The antibody covers a patch on N-acetylglutamate synthase, an acetyltransferase from Beggiatoa. The patch includes the start of a helix, a nearby hydrophobic strand and exposed loops. All structures and binding effects here are a model's predictions, presumably reasonable but never measured.

The target sequence is MAFISVAEPDDLSRIQRLLIDCHLPFEDLTPAHLQRFWVVKQGLTCIASIGLEEWGDIGLLRSLAVRFPHRNNDLASELVDMAELYAKDQKLKALYLLTTTAVAFFSKRHYQLITRENFPEVLKQTAEFHSLCPATAVCMWKPL

The starting Fv, our first lead, is VH: QVQLQQWGAGLLKPSETLSLTCGVYGEPINIYIWSWVRQPPGKRLEWIGEIVNTIIINYHPSLKSRVTISLDMSKNQFSLNLTSVTAADTAVYFCARNPDLMDDPSAPWGQGTLVTVSS VL: DIQMTQSPSFVSASVGDRVTITCRASQGIYGYLAWYQQKPGKAPKLVIYAADNLQSGVPSRFSGSGSGTEFTLTISSLQPEDFATYYCQHQGPPWSFGQGTKLEIK

Modelled complex:
Amino acid sequence: MAFISVAEPDDLSRIQRLLIDCHLPFEDLTPAHLQRFWVVKQGLTCIASIGLEEWGDIGLLRSLAVRFPHRNNDLASELVDMAELYAKDQKLKALYLLTTTAVAFFSKRHYQLITRENFPEVLKQTAEFHSLCPATAVCMWKPL
Amino acid sequence: QVQLQQWGAGLLKPSETLSLTCGVYGEPINIYIWSWVRQPPGKRLEWIGEIVNTIIINYHPSLKSRVTISLDMSKNQFSLNLTSVTAADTAVYFCARNPDLMDDPSAPWGQGTLVTVSS
Amino acid sequence: DIQMTQSPSFVSASVGDRVTITCRASQGIYGYLAWYQQKPGKAPKLVIYAADNLQSGVPSRFSGSGSGTEFTLTISSLQPEDFATYYCQHQGPPWSFGQGTKLEIK
Repeated sequence: MAFISVAEPDDLSRIQRLLIDCHLPFEDLTPAHLQRFWVVKQGLTCIASIGLEEWGDIGLLRSLAVRFPHRNNDLASELVDMAELYAKDQKLKALYLLTTTAVAFFSKRHYQLITRENFPEVLKQTAEFHSLCPATAVCMWKPL
Repeated sequence: QVQLQQWGAGLLKPSETLSLTCGVYGEPINIYIWSWVRQPPGKRLEWIGEIVNTIIINYHPSLKSRVTISLDMSKNQFSLNLTSVTAADTAVYFCARNPDLMDDPSAPWGQGTLVTVSS
Repeated sequence: DIQMTQSPSFVSASVGDRVTITCRASQGIYGYLAWYQQKPGKAPKLVIYAADNLQSGVPSRFSGSGSGTEFTLTISSLQPEDFATYYCQHQGPPWSFGQGTKLEIK
């Protein structure tokens, strides 16, 4: 059983190392983001993460990462579950995401496809939407 | 365990429409990303486009005006149509599943179909 | 469009040799890179995904490295079945393939 915790301020560099080692975007992360990051740690090493950005009554999932030896979808699934539980507790109406590499994973978790045109305008301001993910990344969402 | 098999006519005249179909066996078609790729003789692989369910379709910009990719959930198949072919469209055409890094990173490919456009 | 440039275009090598192939992307692509092996008359076969992850069923003598713009594929001890053409691929969309590296028996 993985132990999931909310990221602490000291975890910023550990999360950045995880993202670097998974070859994922990391440059926009700030200490403020960590308030809605969940991590799995092994000692002082972060082996998995997920982040949530709240934008009014909707959320943007970001930075889902699992280290190579731990890349099975159990950790990824448990992290998504944690973020969804938090989002429901905060009364968010829906979660959104962009991905090029995890469409089947999120589809199995009942996320639905949405065109970039129909993606919420408020989320189009995010670094994830206009610079960190490819312009052709698949947009998905789930009502809560 | 997933297998892709493809079929369609392999000899065309200029201006005809290339039409290929890829059957997916061993998994449902509706949650993965499916691609068409071609390889002209002696040249690098060229991505044609992809489809996700019937909702998201991305085409290579250089082919967008001539290409249609479609998906039939009831037959568990997806297809490629390329209109107004010329000799430059002669290639081996492959269907493939995109890897999913959080689900199944395997990337099965079809066996390939040589399509020759006569001069 | 992202342009992928491989080097070298040809490698002549013996069984047991260590072989390294490089791929350069025209701009940063993080780790959205794969390596494929293709034998004559066959479909490409995925060897490495996400820059450095070994695909299931691929021998451990294959390894990938790199991030950003420069990537390598290494075969630590070449075997007879490894003679093939290797392609790097940016996993867009659009996908972009390198021109290939043909690995031949010396």

Numbering runs sequentially along each chain. Antibody residues are marked heavy or light, and unmarked residues belong to the target.

## Mutant 1

Heavy Ile56 touches Leu113 and Val138, heavy Asp100 hydrogen-bonds to the backbone of Val103, Ala104 and Phe105, and light Tyr30 rests on Leu24 and Pro25. Does heavy p.Ile56Thr/p.Asp100Leu with light p.Tyr30Val improve predicted binding?

No, it makes it far worse, and the model cannot place the antibody reliably. The aspartate probably caps the helix by accepting bonds from exposed backbone NH groups, which leucine cannot do.

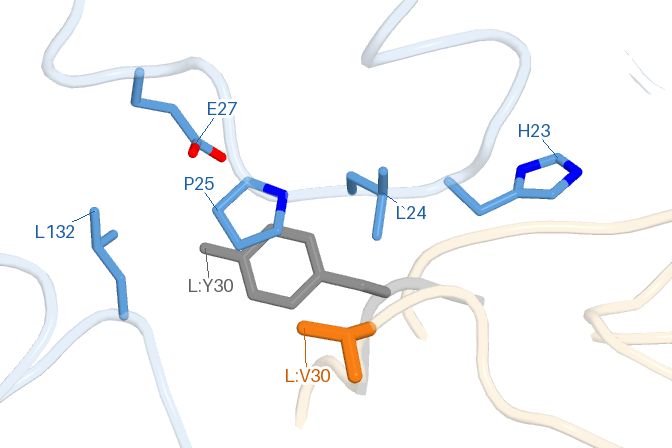
Light p.Tyr30Val is laid onto the earlier pose near His23, Leu24 and Pro25, with the old side chain gray, the new orange and the target blue. The close-ups each come from a single predicted structure, whose polar contacts are dashed; the text counts only contacts that most of the models share.

## Mutant 2

Heavy Ile55 contacts Leu113, and heavy Leu101 meets Thr101 through packing and a backbone bond. Is heavy p.Ile55Val/p.Asp100Tyr/p.Leu101Ser with light p.Tyr30His, which also alters the helix cap and the Leu24 contact, an upgrade?

No, it is a large predicted downgrade, with no dependable pose. Losing the cap is again a suspect, though the other changes could contribute.

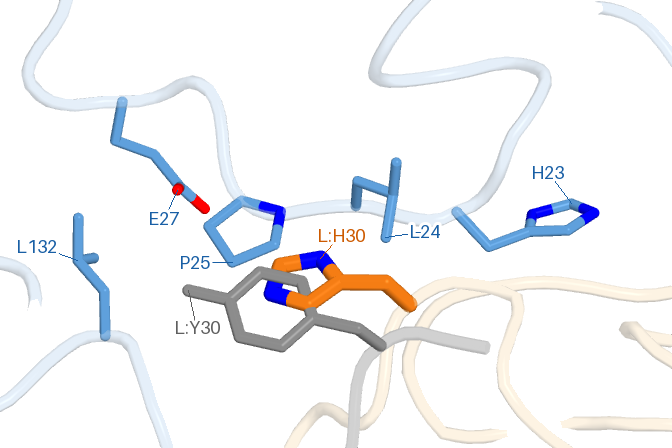
Light p.Tyr30His is laid onto the earlier pose beside Leu24 and Pro25.

## Mutant 3

Heavy Tyr32 touches Ala104, while heavy Asp103 lies against Ala104 and Phe105 and forms a salt bridge with Lys108. Does heavy p.Tyr32Phe/p.Asp103Gly gain or lose affinity?

It loses predicted affinity. Heavy Phe32 keeps its contact, but glycine only grazes Phe105, and heavy Asp100 loses its bond to Val103. The missing salt bridge likely matters.

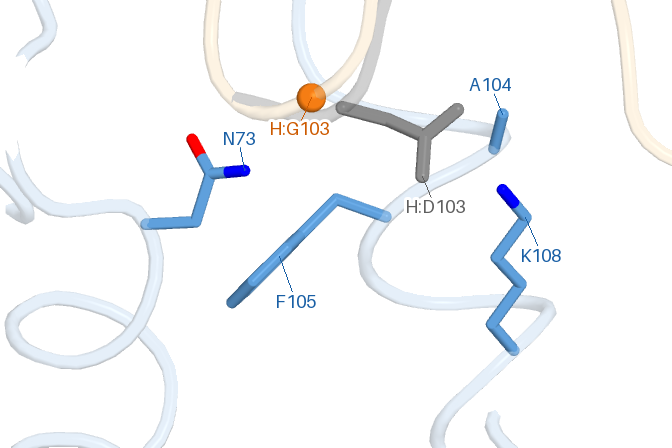
Heavy p.Asp103Gly is shown with Ala104, Phe105 and Lys108.

## Mutant 4

Heavy Met102 sits among Leu64, Ala102 and Phe105, while light Asn53 has no lasting contact. Is it true that heavy p.Met102Phe with light p.Asn53Glu weakens binding?

No, predicted binding barely shifts, so the lead stays. The ring reaches Val66, Arg71 and Ala76 but leaves Ala102, and the glutamate touches Phe68 and pairs with Arg71. These added contacts bring no evident gain.

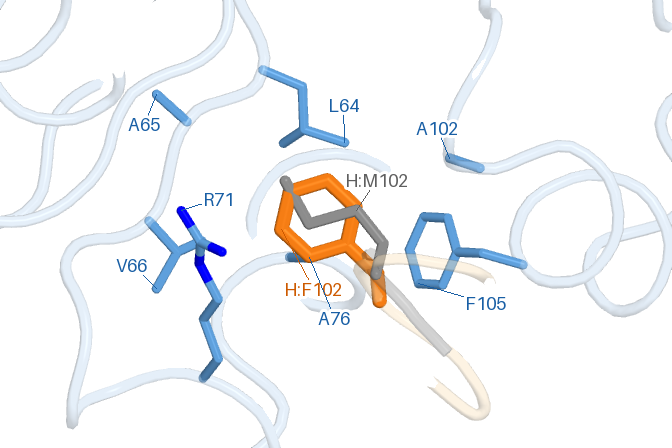
Heavy p.Met102Phe is shown among Leu64, Val66, Ala76 and Phe105.

## Mutant 5

Heavy Tyr32, Val52 and Leu101 touch Ala104, Leu113 and Thr101 respectively, and light Tyr49 has no regular partner. Would heavy p.Tyr32Gly/p.Val52Pro/p.Leu101Ile with light p.Tyr49Lys outperform the current lead?

No, it is predicted to underperform badly, and its placement is uncertain. Glycine and proline may disturb the binding loops, but no single change can be blamed.

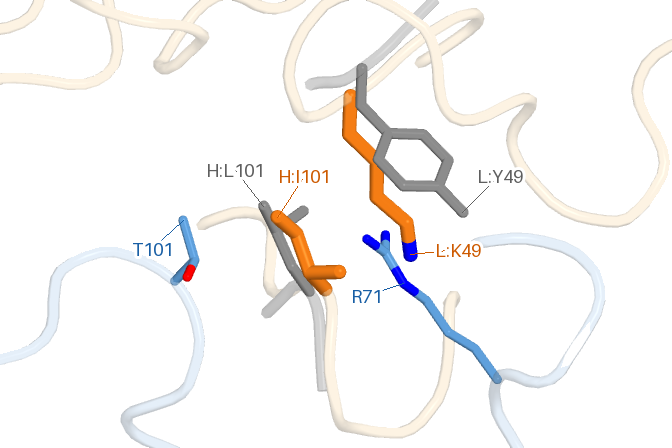
Heavy p.Leu101Ile and light p.Tyr49Lys are shown with Arg71 and Thr101.

## Mutant 6

Heavy Asn58 brushes Thr136, and heavy Asp103 pairs with Lys108. Is heavy p.Asn58Gln/p.Asp103Val a stronger binder, a weaker one or unchanged?

It is a weaker binder in the model. Glutamine bonds to the Thr136 backbone, and valine still touches Ala104 and Phe105. Neither seems to compensate for the lost charge pair.

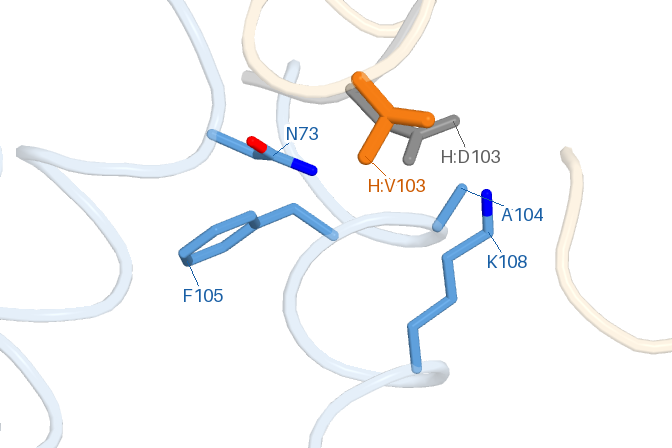
Heavy p.Asp103Val is shown near Ala104, Phe105 and Lys108.

## Mutant 7

Light Gly31 and light Asp52 both hydrogen-bond to His23, and light Gly92 skims Thr100. Does light p.Gly31Leu/p.Asp52Ser/p.Gly92Leu improve binding?

No, the prediction is roughly neutral. The antibody shifts, giving up both bonds, while light Leu31 finds Phe68 and heavy Leu101 bonds to Arg71. Gains and losses may cancel, and the starting design remains the lead.

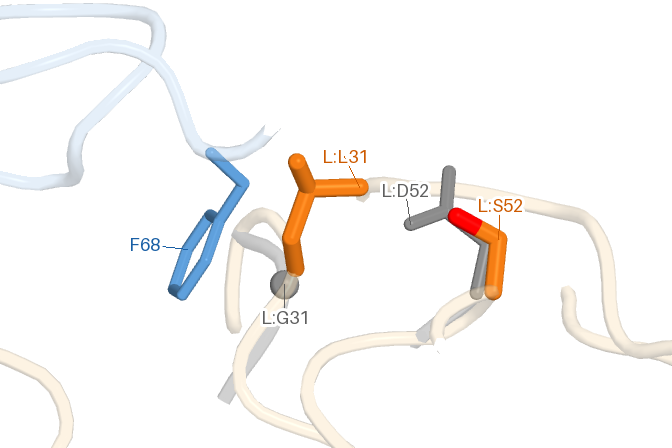
Light p.Gly31Leu/p.Asp52Ser is shown near Phe68, with the old binder laid onto the new pose.

## Mutant 8

Heavy Ile31 meets Ala104, Ser107 and Lys108, heavy Val52 touches Leu113, and heavy Met102 occupies the hollow by Phe105. Light Tyr32 contacts Leu24 and Thr101. Is heavy p.Ile31Val/p.Val52Leu/p.Met102Phe with light p.Tyr32Pro an upgrade?

Yes, it is a predicted upgrade, and all four changes carry forward. Heavy Leu52 spans Val103, Leu113 and Val138, while heavy Phe102 adds Val66, Pro69 and Ala76. Fuller hydrophobic packing may outweigh the contacts lost by the smaller valine and proline and at His23. Phenylalanine brought no gain in mutant 4, so it cannot take sole credit.

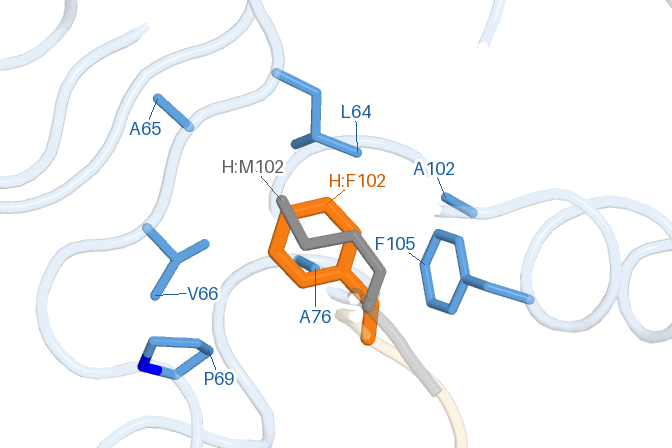
Heavy p.Met102Phe is shown among Leu64, Val66, Pro69, Ala76 and Phe105.

## Mutant 9

Heavy Ile55 touches Leu113, heavy Leu101 lies against Pro69 and Thr101, and heavy Asp103 holds Lys108. Does heavy p.Ile55Thr/p.Leu101Tyr/p.Asp103Gly gain or lose affinity?

Predicted affinity falls steeply, and no trustworthy pose emerges. The salt bridge partner is gone again, and a bulky tyrosine or polar threonine may add to the cost.

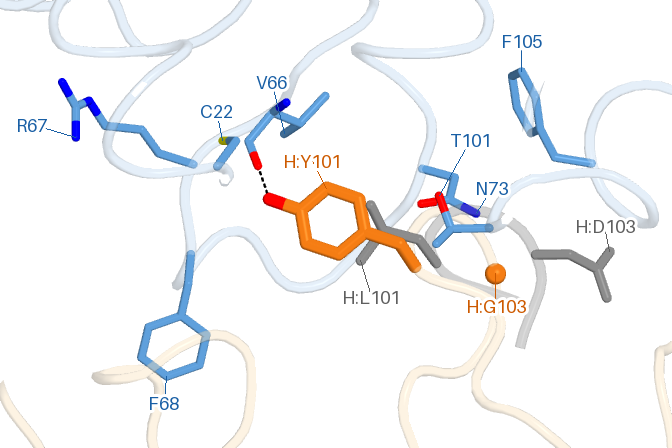
Heavy p.Leu101Tyr/p.Asp103Gly is shown with Phe68, Thr101 and Phe105.

## Mutant 10

Heavy Leu101 contacts Pro69 and Thr101, light Asn53 now touches Phe68, and light Pro94 has no stable contact. Is it true that heavy p.Leu101Ile with light p.Asn53Tyr/p.Pro94Arg weakens binding?

No, predicted binding strengthens, and this mutant becomes the lead. Isoleucine preserves the leucine's contacts. Tyrosine covers Phe68 and Pro69 and bonds to the Phe68 backbone, while arginine reaches Thr136. These light-chain additions plausibly explain the gain.

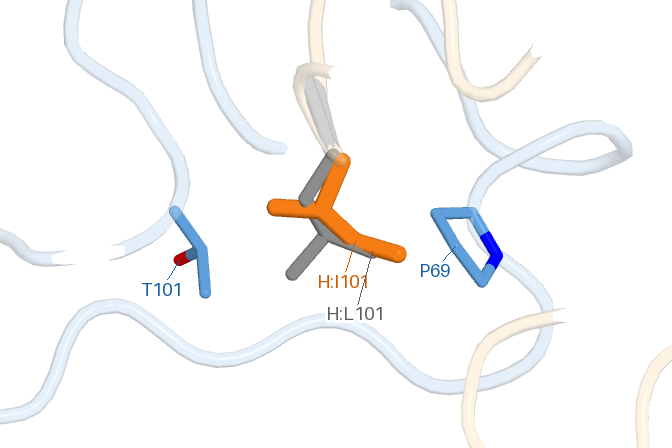
Heavy p.Leu101Ile is shown beside Pro69 and Thr101.

## Mutant 11

Heavy Tyr32 touches Ala104 and now hydrogen-bonds to Lys108, while light Gly31 has no firm contact. Would heavy p.Tyr32Arg with light p.Gly31Ala outperform the current lead?

No, it is predicted to fall far short. Arginine brings a positive charge close to Lys108, probably replacing a bond with repulsion. Alanine only brushes His23, and light Arg94 leaves Thr136.

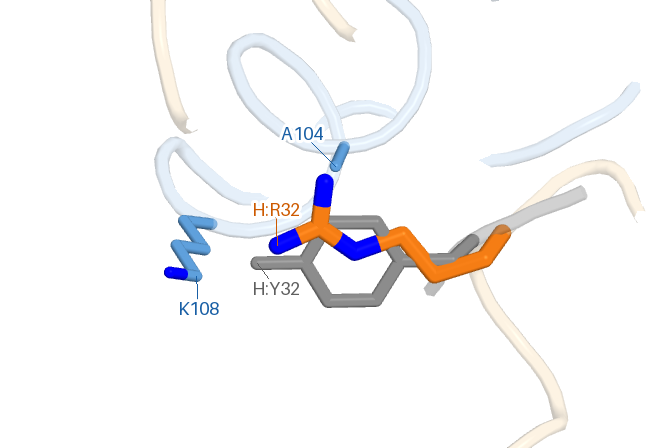
Heavy p.Tyr32Arg is shown next to Ala104 and Lys108.

## Mutant 12

Heavy Phe102 fills the hollow, heavy Asp103 pairs with Lys108, and light Tyr53 bonds to Phe68. Is heavy p.Phe102Met/p.Asp103His with light p.Tyr53Phe stronger, weaker or unchanged?

It is much weaker in the model. Methionine misses Val66, Pro69 and Ala76, histidine offers Lys108 a hydrogen bond but no salt bridge, and light Phe53 lacks the bonding hydroxyl. These losses probably accumulate.

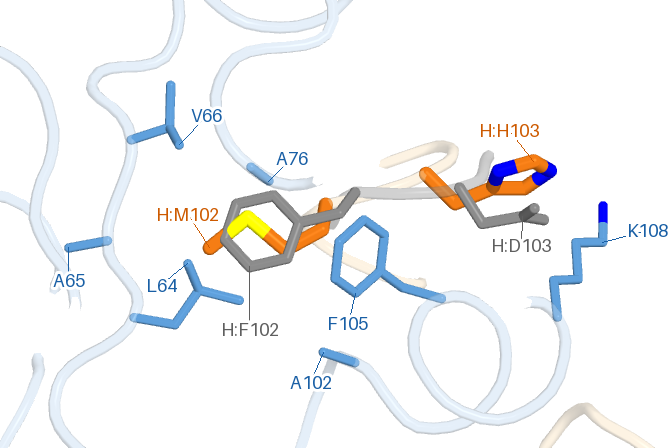
Heavy p.Phe102Met/p.Asp103His is shown with Leu64, Val66, Phe105 and Lys108.

## Mutant 13

Heavy Phe102 reaches Leu64 and Val66 in the hollow. Light Tyr30 and light Gly92 graze Thr100, and light Ile29 has no consistent contact. Does heavy p.Phe102Gln with light p.Ile29Leu/p.Tyr30Met/p.Gly92Asp improve binding?

No, predicted binding is far worse. Glutamine gains hydrogen bonds but abandons Leu64 and Val66, suggesting that polar contacts cannot replace hydrophobic filling here. Light Met30 and light Asp92 meet Pro134, while heavy Asp100 loses its bond to Phe105.

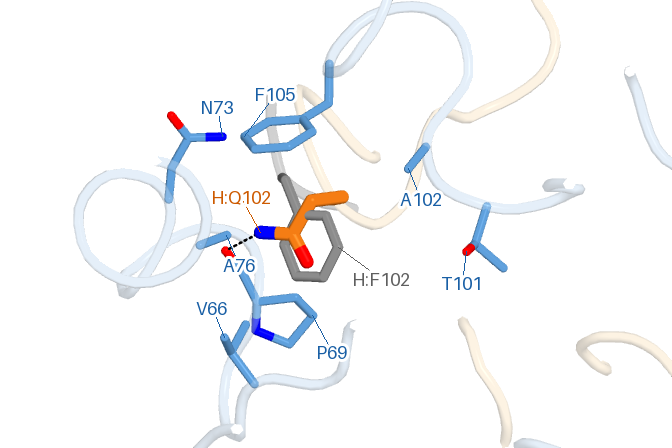
Heavy p.Phe102Gln is shown among Val66, Pro69, Asn73 and Phe105.

## Mutant 14

Light Tyr49 now hydrogen-bonds to His70, and light Ala51 rests on His23. Is light p.Tyr49Phe/p.Ala51Gly an upgrade?

No, it is a predicted sideways move, and the lead stays. The bond disappears and glycine scarcely reaches His23, so both contacts appear dispensable.

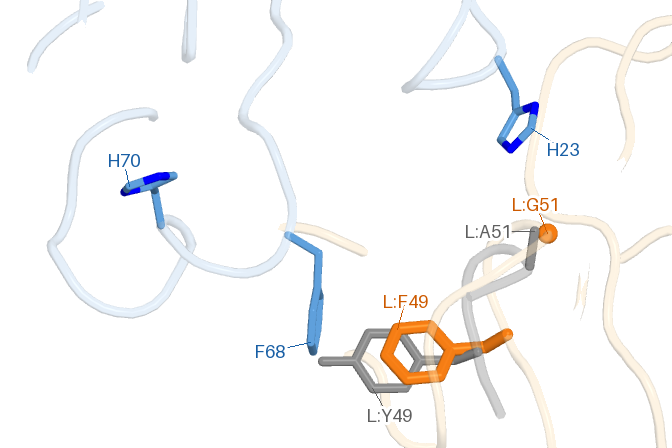
Light p.Tyr49Phe/p.Ala51Gly is shown with His23, Phe68 and His70.

## Mutant 15

Neither heavy Asn98 nor light Gln91 keeps contact with the target. Does heavy p.Asn98His with light p.Gln91Asp gain or lose affinity?

It gains predicted affinity and becomes the lead. Neither new residue holds a target contact, so contacts do not explain this. The changes might support the binding loops from behind.

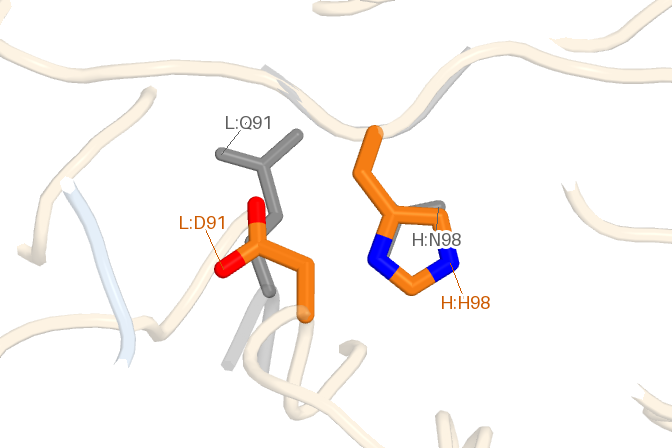
Heavy p.Asn98His and light p.Gln91Asp are shown, with no target residue near enough to draw.

## What the target favors

The best design combines mutants 8, 10 and 15. It is predicted to bind far better than the start, with a confidently modelled interface.

Its sequence is VH: QVQLQQWGAGLLKPSETLSLTCGVYGEPINVYIWSWVRQPPGKRLEWIGEILNTIIINYHPSLKSRVTISLDMSKNQFSLNLTSVTAADTAVYFCARHPDIFDDPSAPWGQGTLVTVSS VL: DIQMTQSPSFVSASVGDRVTITCRASQGIYGPLAWYQQKPGKAPKLVIYAADYLQSGVPSRFSGSGSGTEFTLTISSLQPEDFATYYCQHDGPRWSFGQGTKLEIK

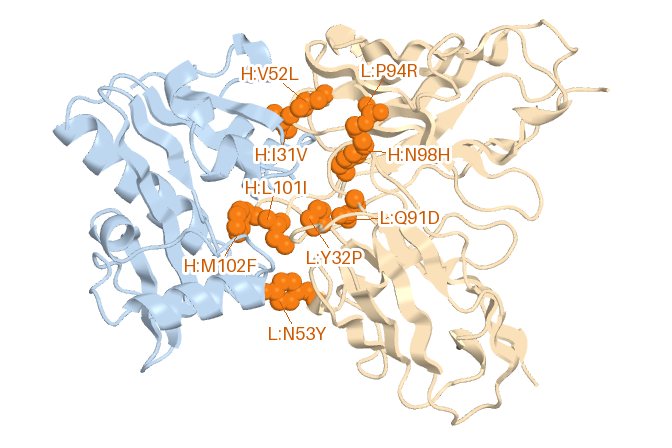
The final complex shows the target in pale blue, the binder in pale orange and side chains differing from the start as orange spheres.

Because changes came in groups, individual preferences are inferences. The predictions favor aspartates at heavy 100, to cap the helix, and heavy 103, to pair with Lys108. Between them, they favor a branched aliphatic residue at heavy 101 and phenylalanine at heavy 102, filling the hollow by Leu64, Val66 and Phe105. Leucine at heavy 52 suits the Val103, Leu113 and Val138 patch, and tyrosine at light 53 offers the Phe68 loop both a ring and a hydroxyl. Contacts with His23 and His70 look more negotiable.

The predictions argue against removing either aspartate, putting a polar side chain in the hollow, or placing positive charge beside Lys108.